Mutating an antibody Fv against ribosomal protein bS18

The target, small ribosomal subunit protein bS18: MSTKNAKPKKEAQRRPSRKAKVKATLGEFDLRDYRNVEVLKRFLSETGKILPRRRTGLSAKEQRILAKTIKRARILGLLPFTEKLVRK

The starting Fv: VH: QVQLQESGPGLVKPSETLSLTCTVSGFSIDSFFWDWIRQPPGKGLEWIGVILIFDLVRYNSALRSRVSITKDTSKNQFSLKLSSVTAADTAVYYCASSPISDDYDTGPFEYWGQGTLVTVSS VL: DVVMTQSPLSLPVTLGQPASISCKSSQSLLDSDGDNNLYWFLQRPGQSPRRLIYLASNRDSGVPDRFSGSGSGTDFTLKISRVEAEDVGVYYCLQSDDRPYTFGGGTKVEIK

The two are predicted to dock like this:
């Protein structure tokens, strides 16, 4: 077993204006909501690529819907397009 | 090998909340997708919902208004709450999982707990 | 919801003889990667389900090679080449093409 986790992010707990409601919103989500950047960005890799099903856990149909939603958000300037990894 | 064990009250009164916990051993809870599935006595299997990355959830639309699935990484557990229960919610409840993989996806429900019967009765 | 229809509902078999179970879906389970999102499970009496076949035709680890899955699109079959006593129980197919994930109604295999 290996621990490959990056450092935990606790941003949601640090800045809640409606504490419990924000966390509940992050639980259930609408795959077609192209404006919900907070949720959609979690389905992107570090380079902005849409994660494959083995990483998202979505059904085949859900994955297709997600891809369309993310592509719409990109065109509207809400999410980044894919970018190359910077060579270190 | 991952092992799953359901726990919680076996008897719940109508209109109350059914609450179950699945304890995970052998691997980190963050390395898998986690589902709840139920089976009424003598009947087939019904998917309840799944918890995905970053505590995102998908629920069966038939149950969505009454169901909540959460996880507790510090205890390596995930939980099911089903509110406003009736006799129709009497079933064996299973937790199930499949790994989050870098290689290829073999699909859902690779691992199952042994199940726990919950009876909804006065 | 995707409807999964299994037949037969009950399948009495003689030990050592072959068995065949059909599963049909209300929509194609073939995805754009060429995978059929179809799975087979066995629930032995008093036990939790155990996955036998993933992606229509692949045996899970530890599953005897007398079990084989086939089919594509909407029509799928599970075959047991020679039924053994431990093969009794209820067989379920499952689809993962669309949520909610749905199971077939089950096929009870028993020794006659």
């Amino acid at each position: 077993m290996s621990t490959k986790n990056a450092k935990p992010k606790k941003e949601a707990q640090r800045r809640p204006s409606r504490k419990a409601k924000v966390k509940a919103t992050l639980g259930e989500f609408d795959l077609r909501d192209y404006r919900n950047v907070e949720v959609l960005k979690r389905f992107l890799s570090e380079t902005g690529k849409i994660l494959p099903r083995r990483r998202t856990g979505l059904s085949a149909k859900e994955q297709r819907i997600l891809a369309k939603t993310i592509k719409r958000a990109r065109i509207l300037g809400l999410l980044p397009f894919t970018e190359k990894l910077v060579r270190k | 090998q991952v092992q799953l064990q359901e726990s919680g009250p076996g008897l719940v009164k109508p209109s109350e909340t059914l609450s179950l916990t699945c304890t995970v051993s052998g691997f980190s809870i963050d390395s898998f997708f986690w589902d709840w599935i139920r089976q009424p006595p003598g009947k087939g299997l019904e998917w309840i919902g799944v918890i995905l990355i970053f505590d995102l959830v998908r629920y069966n639309s038939a149950l969505r208004s009454r169901v909540s699935i959460t996880k507790d990484t510090s205890k390596n557990q995930f939980s099911l709450k089903l509110s406003s229960v009736t006799a129709a919610d009497t079933a064996v409840y299973y937790c199930a999982s499949s790994p989050i993989s870098d290689d290829y996806d073999t699909g859902p429900f690779e691992y199952w707990g042994q199940g726990t019967l919950v009876t909804v009765s006065s | 919801d995707v409807v999964m229809t299994q037949s037969p509902l009950s399948l009495p078999v003689t030990l050592g003889q072959p068995a065949s179970i059909s599963c049909k879906s209300s929509q194609s389970l073939l995805d754009s990667d060429g995978d059929n999102n179809l799975y087979w499970f066995l629930q032995r009496p008093g036990q939790s389900p155990r996955r036998l076949i993933y992606l229509a035709s692949n045996r899970d680890s530890g599953v005897p090679d007398r079990f084989s899955g086939s089919g594509s699109g909407t029509d799928f079959t599970l075959k047991i080449s020679r039924v053994e006593a431990e093969d009794v129980g209820v067989y379920y197919c499952l689809q993962s093409d669309d949520r909610p994930y749905t199971f077939g109604g089950g096929t009870k295999v028993e020794i006659k």

The site combines a basic stretch of the target (Arg53, Arg54, Arg55), a loop through Gly57 leading into a helix bearing Lys61 and Glu62, and a loop around Gly27 beside the hydrophobic Phe29 and Phe43. Antibody residues are labelled VH or VL and numbered sequentially along each chain; unlabelled residues belong to the target. Structures and binding effects alike are computed, so treat them as plausible estimates rather than measurements. Each mutant is built on and compared with the best design so far, called the reference.

1. VH p.Ile100Ser and VL p.Ser96Ala replace an isoleucine resting on target Arg55 and a serine whose backbone hydrogen-bonds to Arg53. The pair is predicted to impair binding. The Fv shifts, both new residues only graze the target, and VH Ser101 loses its hydrogen bonds to Arg54. The isoleucine's bulk may help hold CDR-H3 in place.

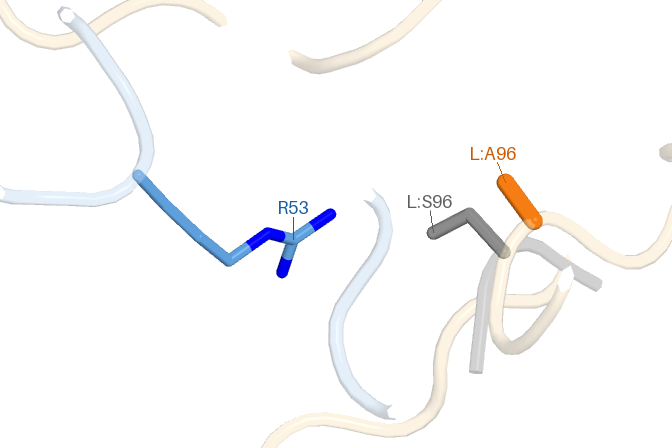
VL p.Ser96Ala beside target Arg53, with the old side chain gray, the new one orange and the target blue. In every panel, a dashed line is a polar contact in that particular model; only those that persist from model to model count as bonds in the text.

2. VH p.Phe54Leu and VL p.Tyr101Ser remove aromatic rings lying against target Arg42 and Ser59, respectively. This mutant scores far below the reference. It cannot be placed reliably on the target, so no contacts are available to explain the drop.

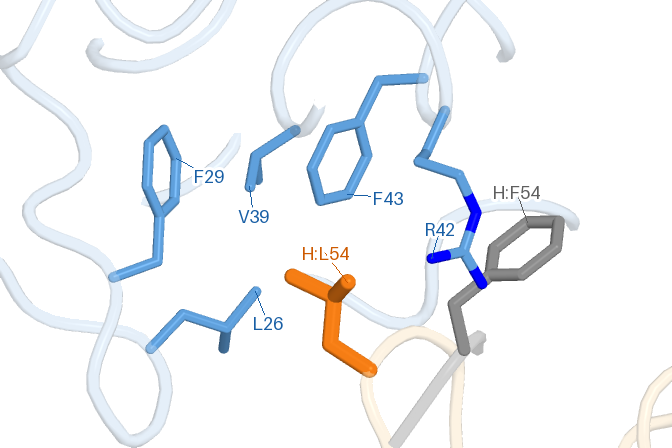
VH p.Phe54Leu with target Leu26, Phe29, Arg42 and Phe43.

3. VH p.Leu52Ile alters a contact with target Gly57, and VH p.Ser101Val a residue whose backbone hydrogen-bonds to Arg54. The result is a much poorer predicted binder. In a shifted pose, VH Ile52 reaches Phe29 and Phe43 as well as Gly57, but VH Val101 makes no lasting contact. The lost hydrogen bonds may outweigh the added packing.

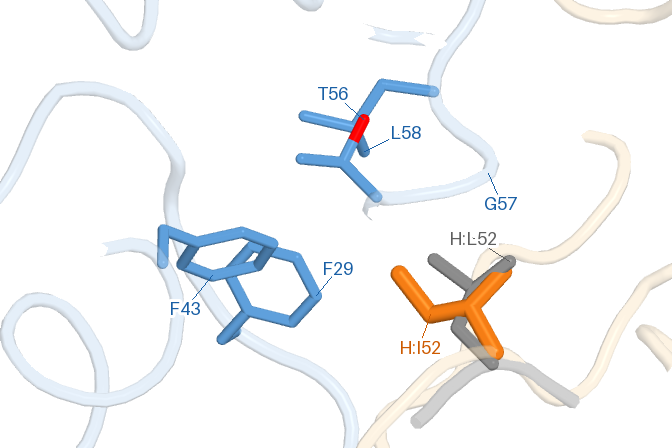
VH p.Leu52Ile with target Phe29, Phe43 and Gly57.

4. VH p.Tyr59Asn replaces a ring touching target Glu28, while VL p.Arg99Gly removes an arginine that salt-bridges Glu62 and hydrogen-bonds to the Gly57 backbone. Together they are predicted to be severely damaging. No dependable pose emerges. Glycine cannot supply the arginine's interactions, a plausible cause, though either mutation could be responsible.

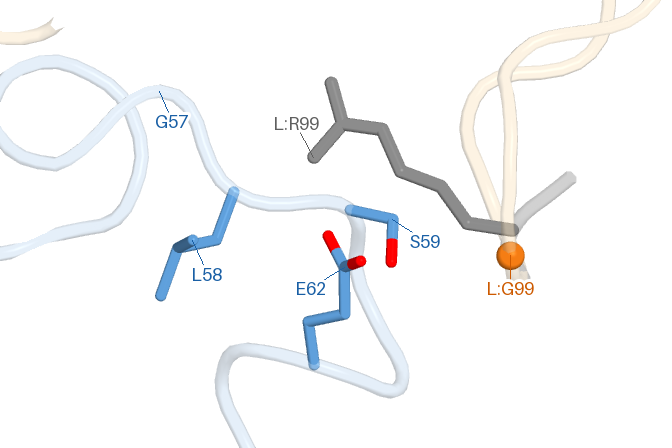
VL p.Arg99Gly with target Gly57, Ser59 and Glu62.

5. VH p.Tyr104Arg changes a residue that brushes target Arg54, and VL p.Asp98Leu one that salt-bridges Lys61. The mutant scores below the reference. VH Arg104 finds no stable partner, VL Leu98 leans on Glu62, and the pose moves, separating VH Phe33 from Arg54 and Arg55. Removing an acid and adding a base probably suits this positive surface poorly.

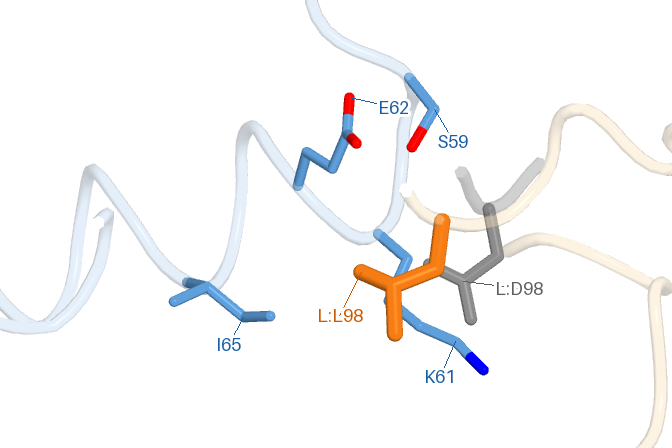
VL p.Asp98Leu with target Lys61, Glu62 and Ile65.

6. VH p.Arg58Leu comes with VH p.Asp105Glu. The arginine hydrogen-bonds to the target's Phe29 backbone, touches Phe29 and Leu31 and pairs with Glu62; the aspartate lies against Arg54. Predicted binding is about unchanged, and the reference stays. In the altered pose VH Leu58 only skims Glu62, while VH Glu105 gains a salt bridge to Arg53, so gain and loss may cancel.

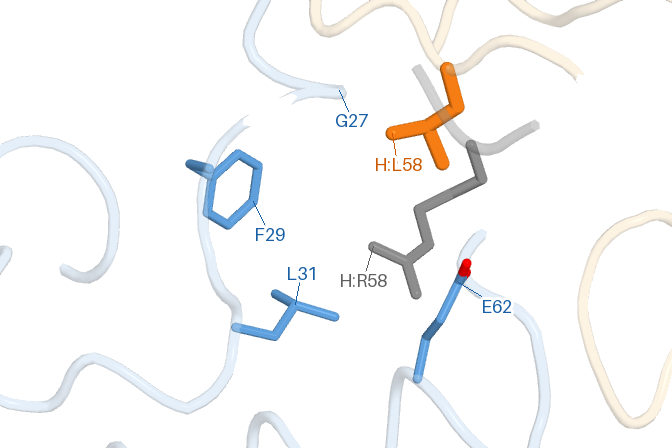
VH p.Arg58Leu with target Phe29, Leu31 and Glu62.

7. VH p.Val57Ile enlarges a residue that touches target Gly27 and Glu28 and bonds backbone to backbone with Gly27; VL p.Tyr101Ile replaces the ring on Ser59. The pair is predicted to be tolerated, without gain, and is not kept. VH Ile57 retains the backbone bond, VL Ile101 disengages, and a shift brings VH Phe54 onto Leu26, perhaps compensating.

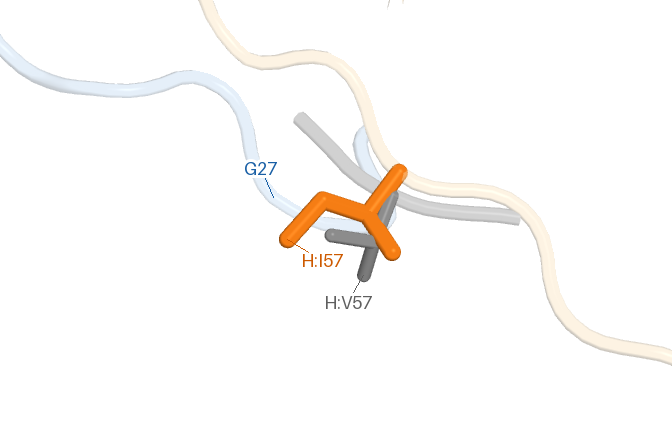
VH p.Val57Ile near target Gly27, with the old binder overlaid on the new pose.

8. VH p.Leu56Trp and VH p.Tyr104Trp replace a leucine nestled against target Phe29, Val39 and Phe43 and a tyrosine at the fringe of Arg54. They are predicted to impair binding greatly. The placement becomes uncertain, so it is only a guess that tryptophan overfills the leucine's hydrophobic niche.

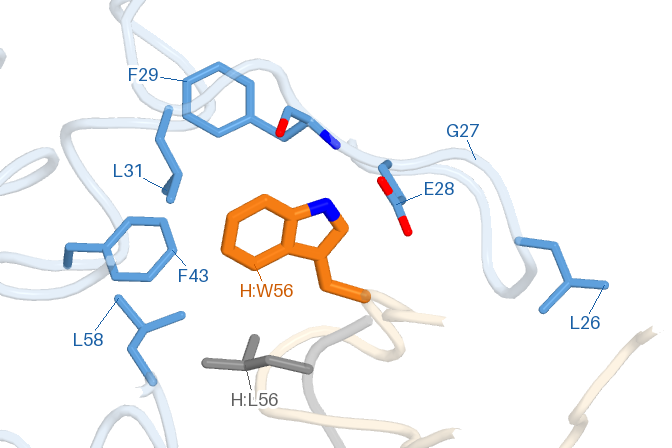
VH p.Leu56Trp with target Leu26, Phe29 and Phe43.

9. VH p.Gly26Val changes a position with no regular target contact, and VL p.Asp98Trp the acid paired with target Lys61. The combination is computed to be unfavorable. VH Val26 stays disengaged, while VL Trp98 spreads over Leu31, Lys61, Glu62 and Ile65. The Fv moves and CDR-H3 loses its hydrogen bonds to Arg54, suggesting that broader packing does not repay the lost polar interactions.

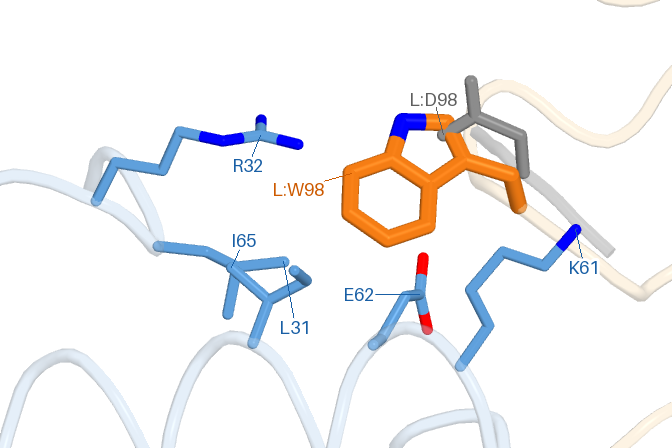
VL p.Asp98Trp with target Leu31, Lys61, Glu62 and Ile65, the old binder overlaid on the new pose.

10. VH p.Phe33Asn replaces a ring spanning target Arg54 to Gly57, and VH p.Ile100Arg the isoleucine on Arg55. This is a far poorer predicted binder. Both new side chains make only glancing contact, and VH Ser101 no longer bonds to Arg54. Lost packing, with a positive charge added beside target arginines, is the likely cause.

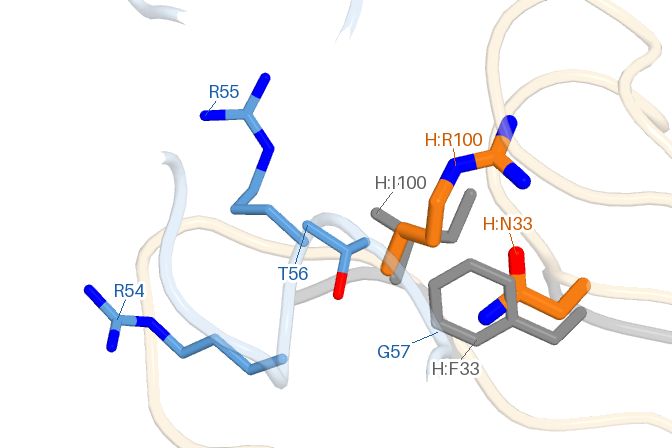
VH p.Phe33Asn and VH p.Ile100Arg with target Arg54, Arg55, Thr56 and Gly57.

11. VH p.Trp34Leu alters a residue with no persistent target contact, and VH p.Asp55Glu one that just reaches target Leu26 and Gly27. The pair is predicted to improve binding and becomes the reference. VH Glu55 meets Thr25 and bonds backbone to backbone with Gly27, and VH Leu56 gains Leu26, although VH Ser101 gives up part of its bonding to Arg54. CDR-H2 seems to sit more snugly, but VH Leu34, still out of contact, could contribute indirectly.

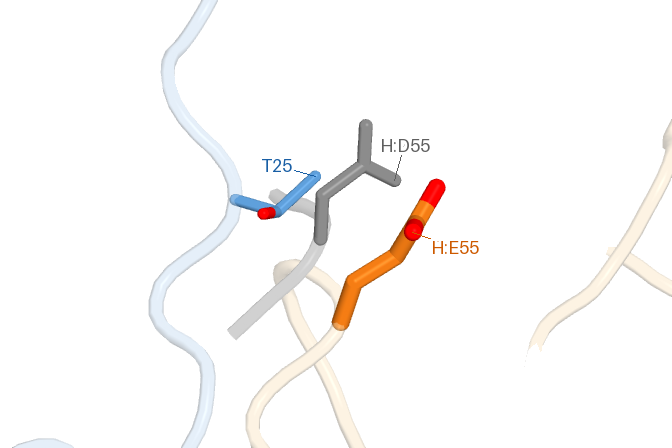
VH p.Asp55Glu beside target Thr25.

12. VH p.Phe54Leu now accompanies VL p.Asp98Asn. In this reference the phenylalanine touches target Leu26, Arg42 and Phe43 and shares a backbone hydrogen bond with Leu26; the aspartate pairs with Lys61. The mutant scores below the reference. Both positions keep their packing partners, but the backbone bond and the salt bridge disappear, and either loss could explain the decline.

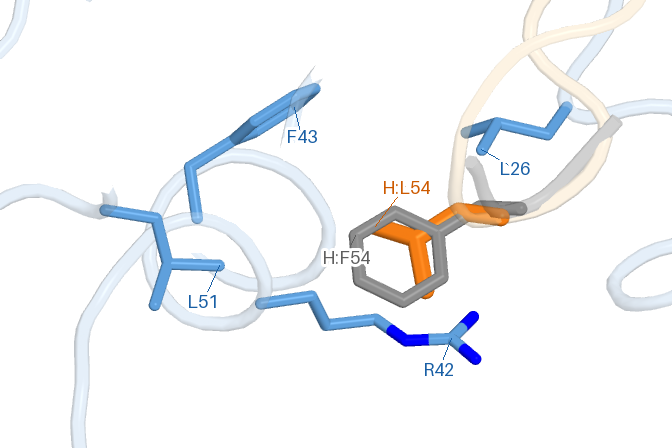
VH p.Phe54Leu with target Leu26, Arg42 and Phe43.

13. VH p.Val57Ile, at the valine touching target Gly27 and Glu28, is joined by VH p.Glu110Ala, at an acid with no steady target partner. They are computed to be favorable, and both enter the reference. VH Ile57 keeps the Gly27 backbone bond but leaves Glu28, and VH Ala110 remains out of contact. The contacts do not explain the gain.

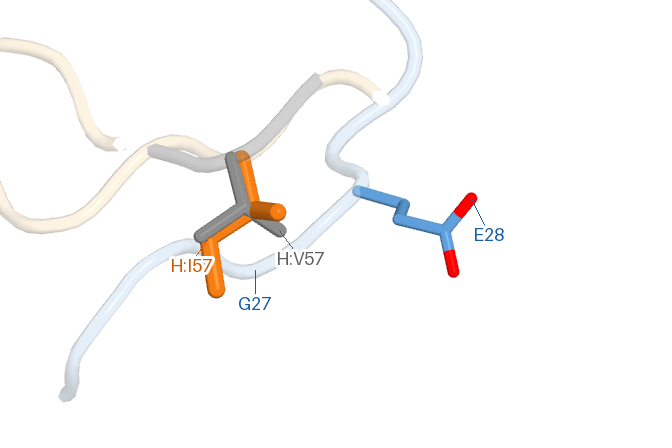
VH p.Val57Ile with target Gly27 and Glu28.

14. VH p.Tyr104Ser shrinks the residue grazing target Arg54. VL p.Asp97Asn neutralizes one that salt-bridges Arg64 and bonds to the backbone of Ala60 and Lys61. The mutant scores about level with the reference and is not kept. VH Ser104 still grazes Arg54, and VL Asn97 preserves the backbone bonds, which may matter more than the lost salt bridge.

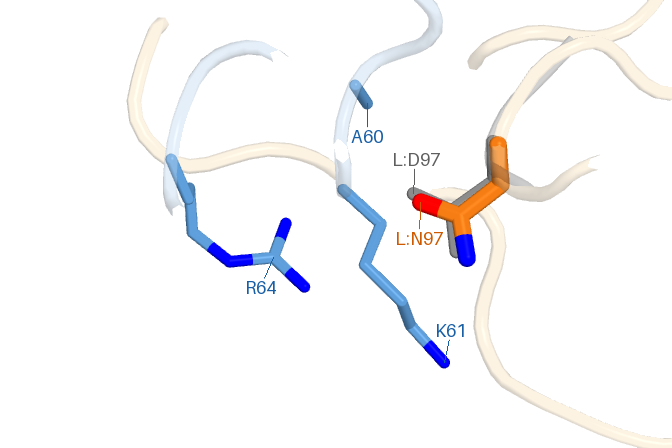
VL p.Asp97Asn with target Ala60, Lys61 and Arg64.

15. VH p.Asp105Val replaces the acid against target Arg54, and VL p.Tyr101Gly removes the ring on Ser59. The pair is predicted to be highly damaging. VH Val105 still touches Arg54, but VL Gly101 loses contact, and interactions with Arg55, Thr25 and Phe29 lapse elsewhere. Lost charge complementarity or lost support from the tyrosine could unsettle the wider interface.

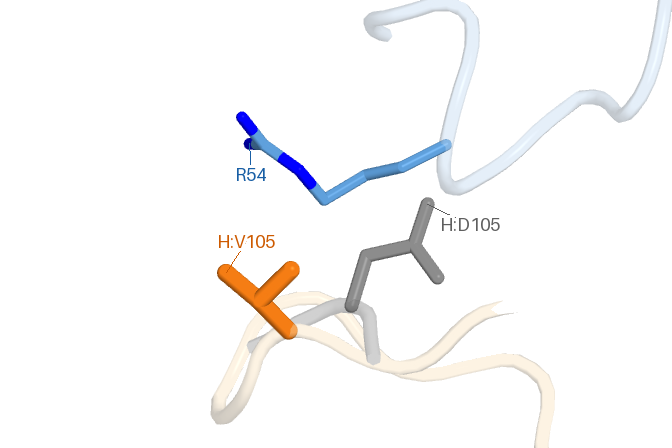
VH p.Asp105Val beside target Arg54, with the old binder overlaid on the new pose.

The best design is mutant 13, a far better predicted binder than the start. It carries VH p.Trp34Leu, VH p.Asp55Glu, VH p.Val57Ile and VH p.Glu110Ala, and its interface is modelled with confidence.

Its sequence: VH: QVQLQESGPGLVKPSETLSLTCTVSGFSIDSFFLDWIRQPPGKGLEWIGVILIFELIRYNSALRSRVSITKDTSKNQFSLKLSSVTAADTAVYYCASSPISDDYDTGPFAYWGQGTLVTVSS VL: DVVMTQSPLSLPVTLGQPASISCKSSQSLLDSDGDNNLYWFLQRPGQSPRRLIYLASNRDSGVPDRFSGSGSGTDFTLKISRVEAEDVGVYYCLQSDDRPYTFGGGTKVEIK

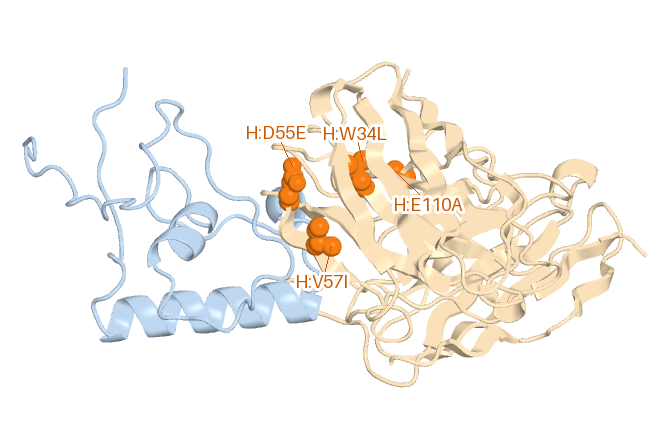
The final complex, with the target pale blue, the Fv pale orange and side chains differing from the start as orange spheres.

Because mutations come in pairs, preferences at single positions are inferences. Along the target's basic stretch, the predictions favor hydrophobic bulk at VH Phe33 and VH Ile100, backbone bonding from VH Ser101, and acids at VH 102, VH 105 and VL 31. Against target Thr25 to Phe29, they favor a close-fitting CDR-H2, with an aromatic VH 54, glutamate at VH 55 and medium aliphatic side chains at VH 56 and VH 57. At the helix, they favor matched charges: VL Asp98 for Lys61 and VL Arg99 for Glu62. VL 101 appears to need bulk, since isoleucine occurs in a tolerated mutant, whereas serine and glycine occur in much poorer predicted binders. The charges at VH 58 and VL 97 look more negotiable. The predictions argue against neutralizing VL 98, adding arginine to CDR-H3, putting tryptophan at VH 56, or trading backbone hydrogen bonds for extra hydrophobic contact.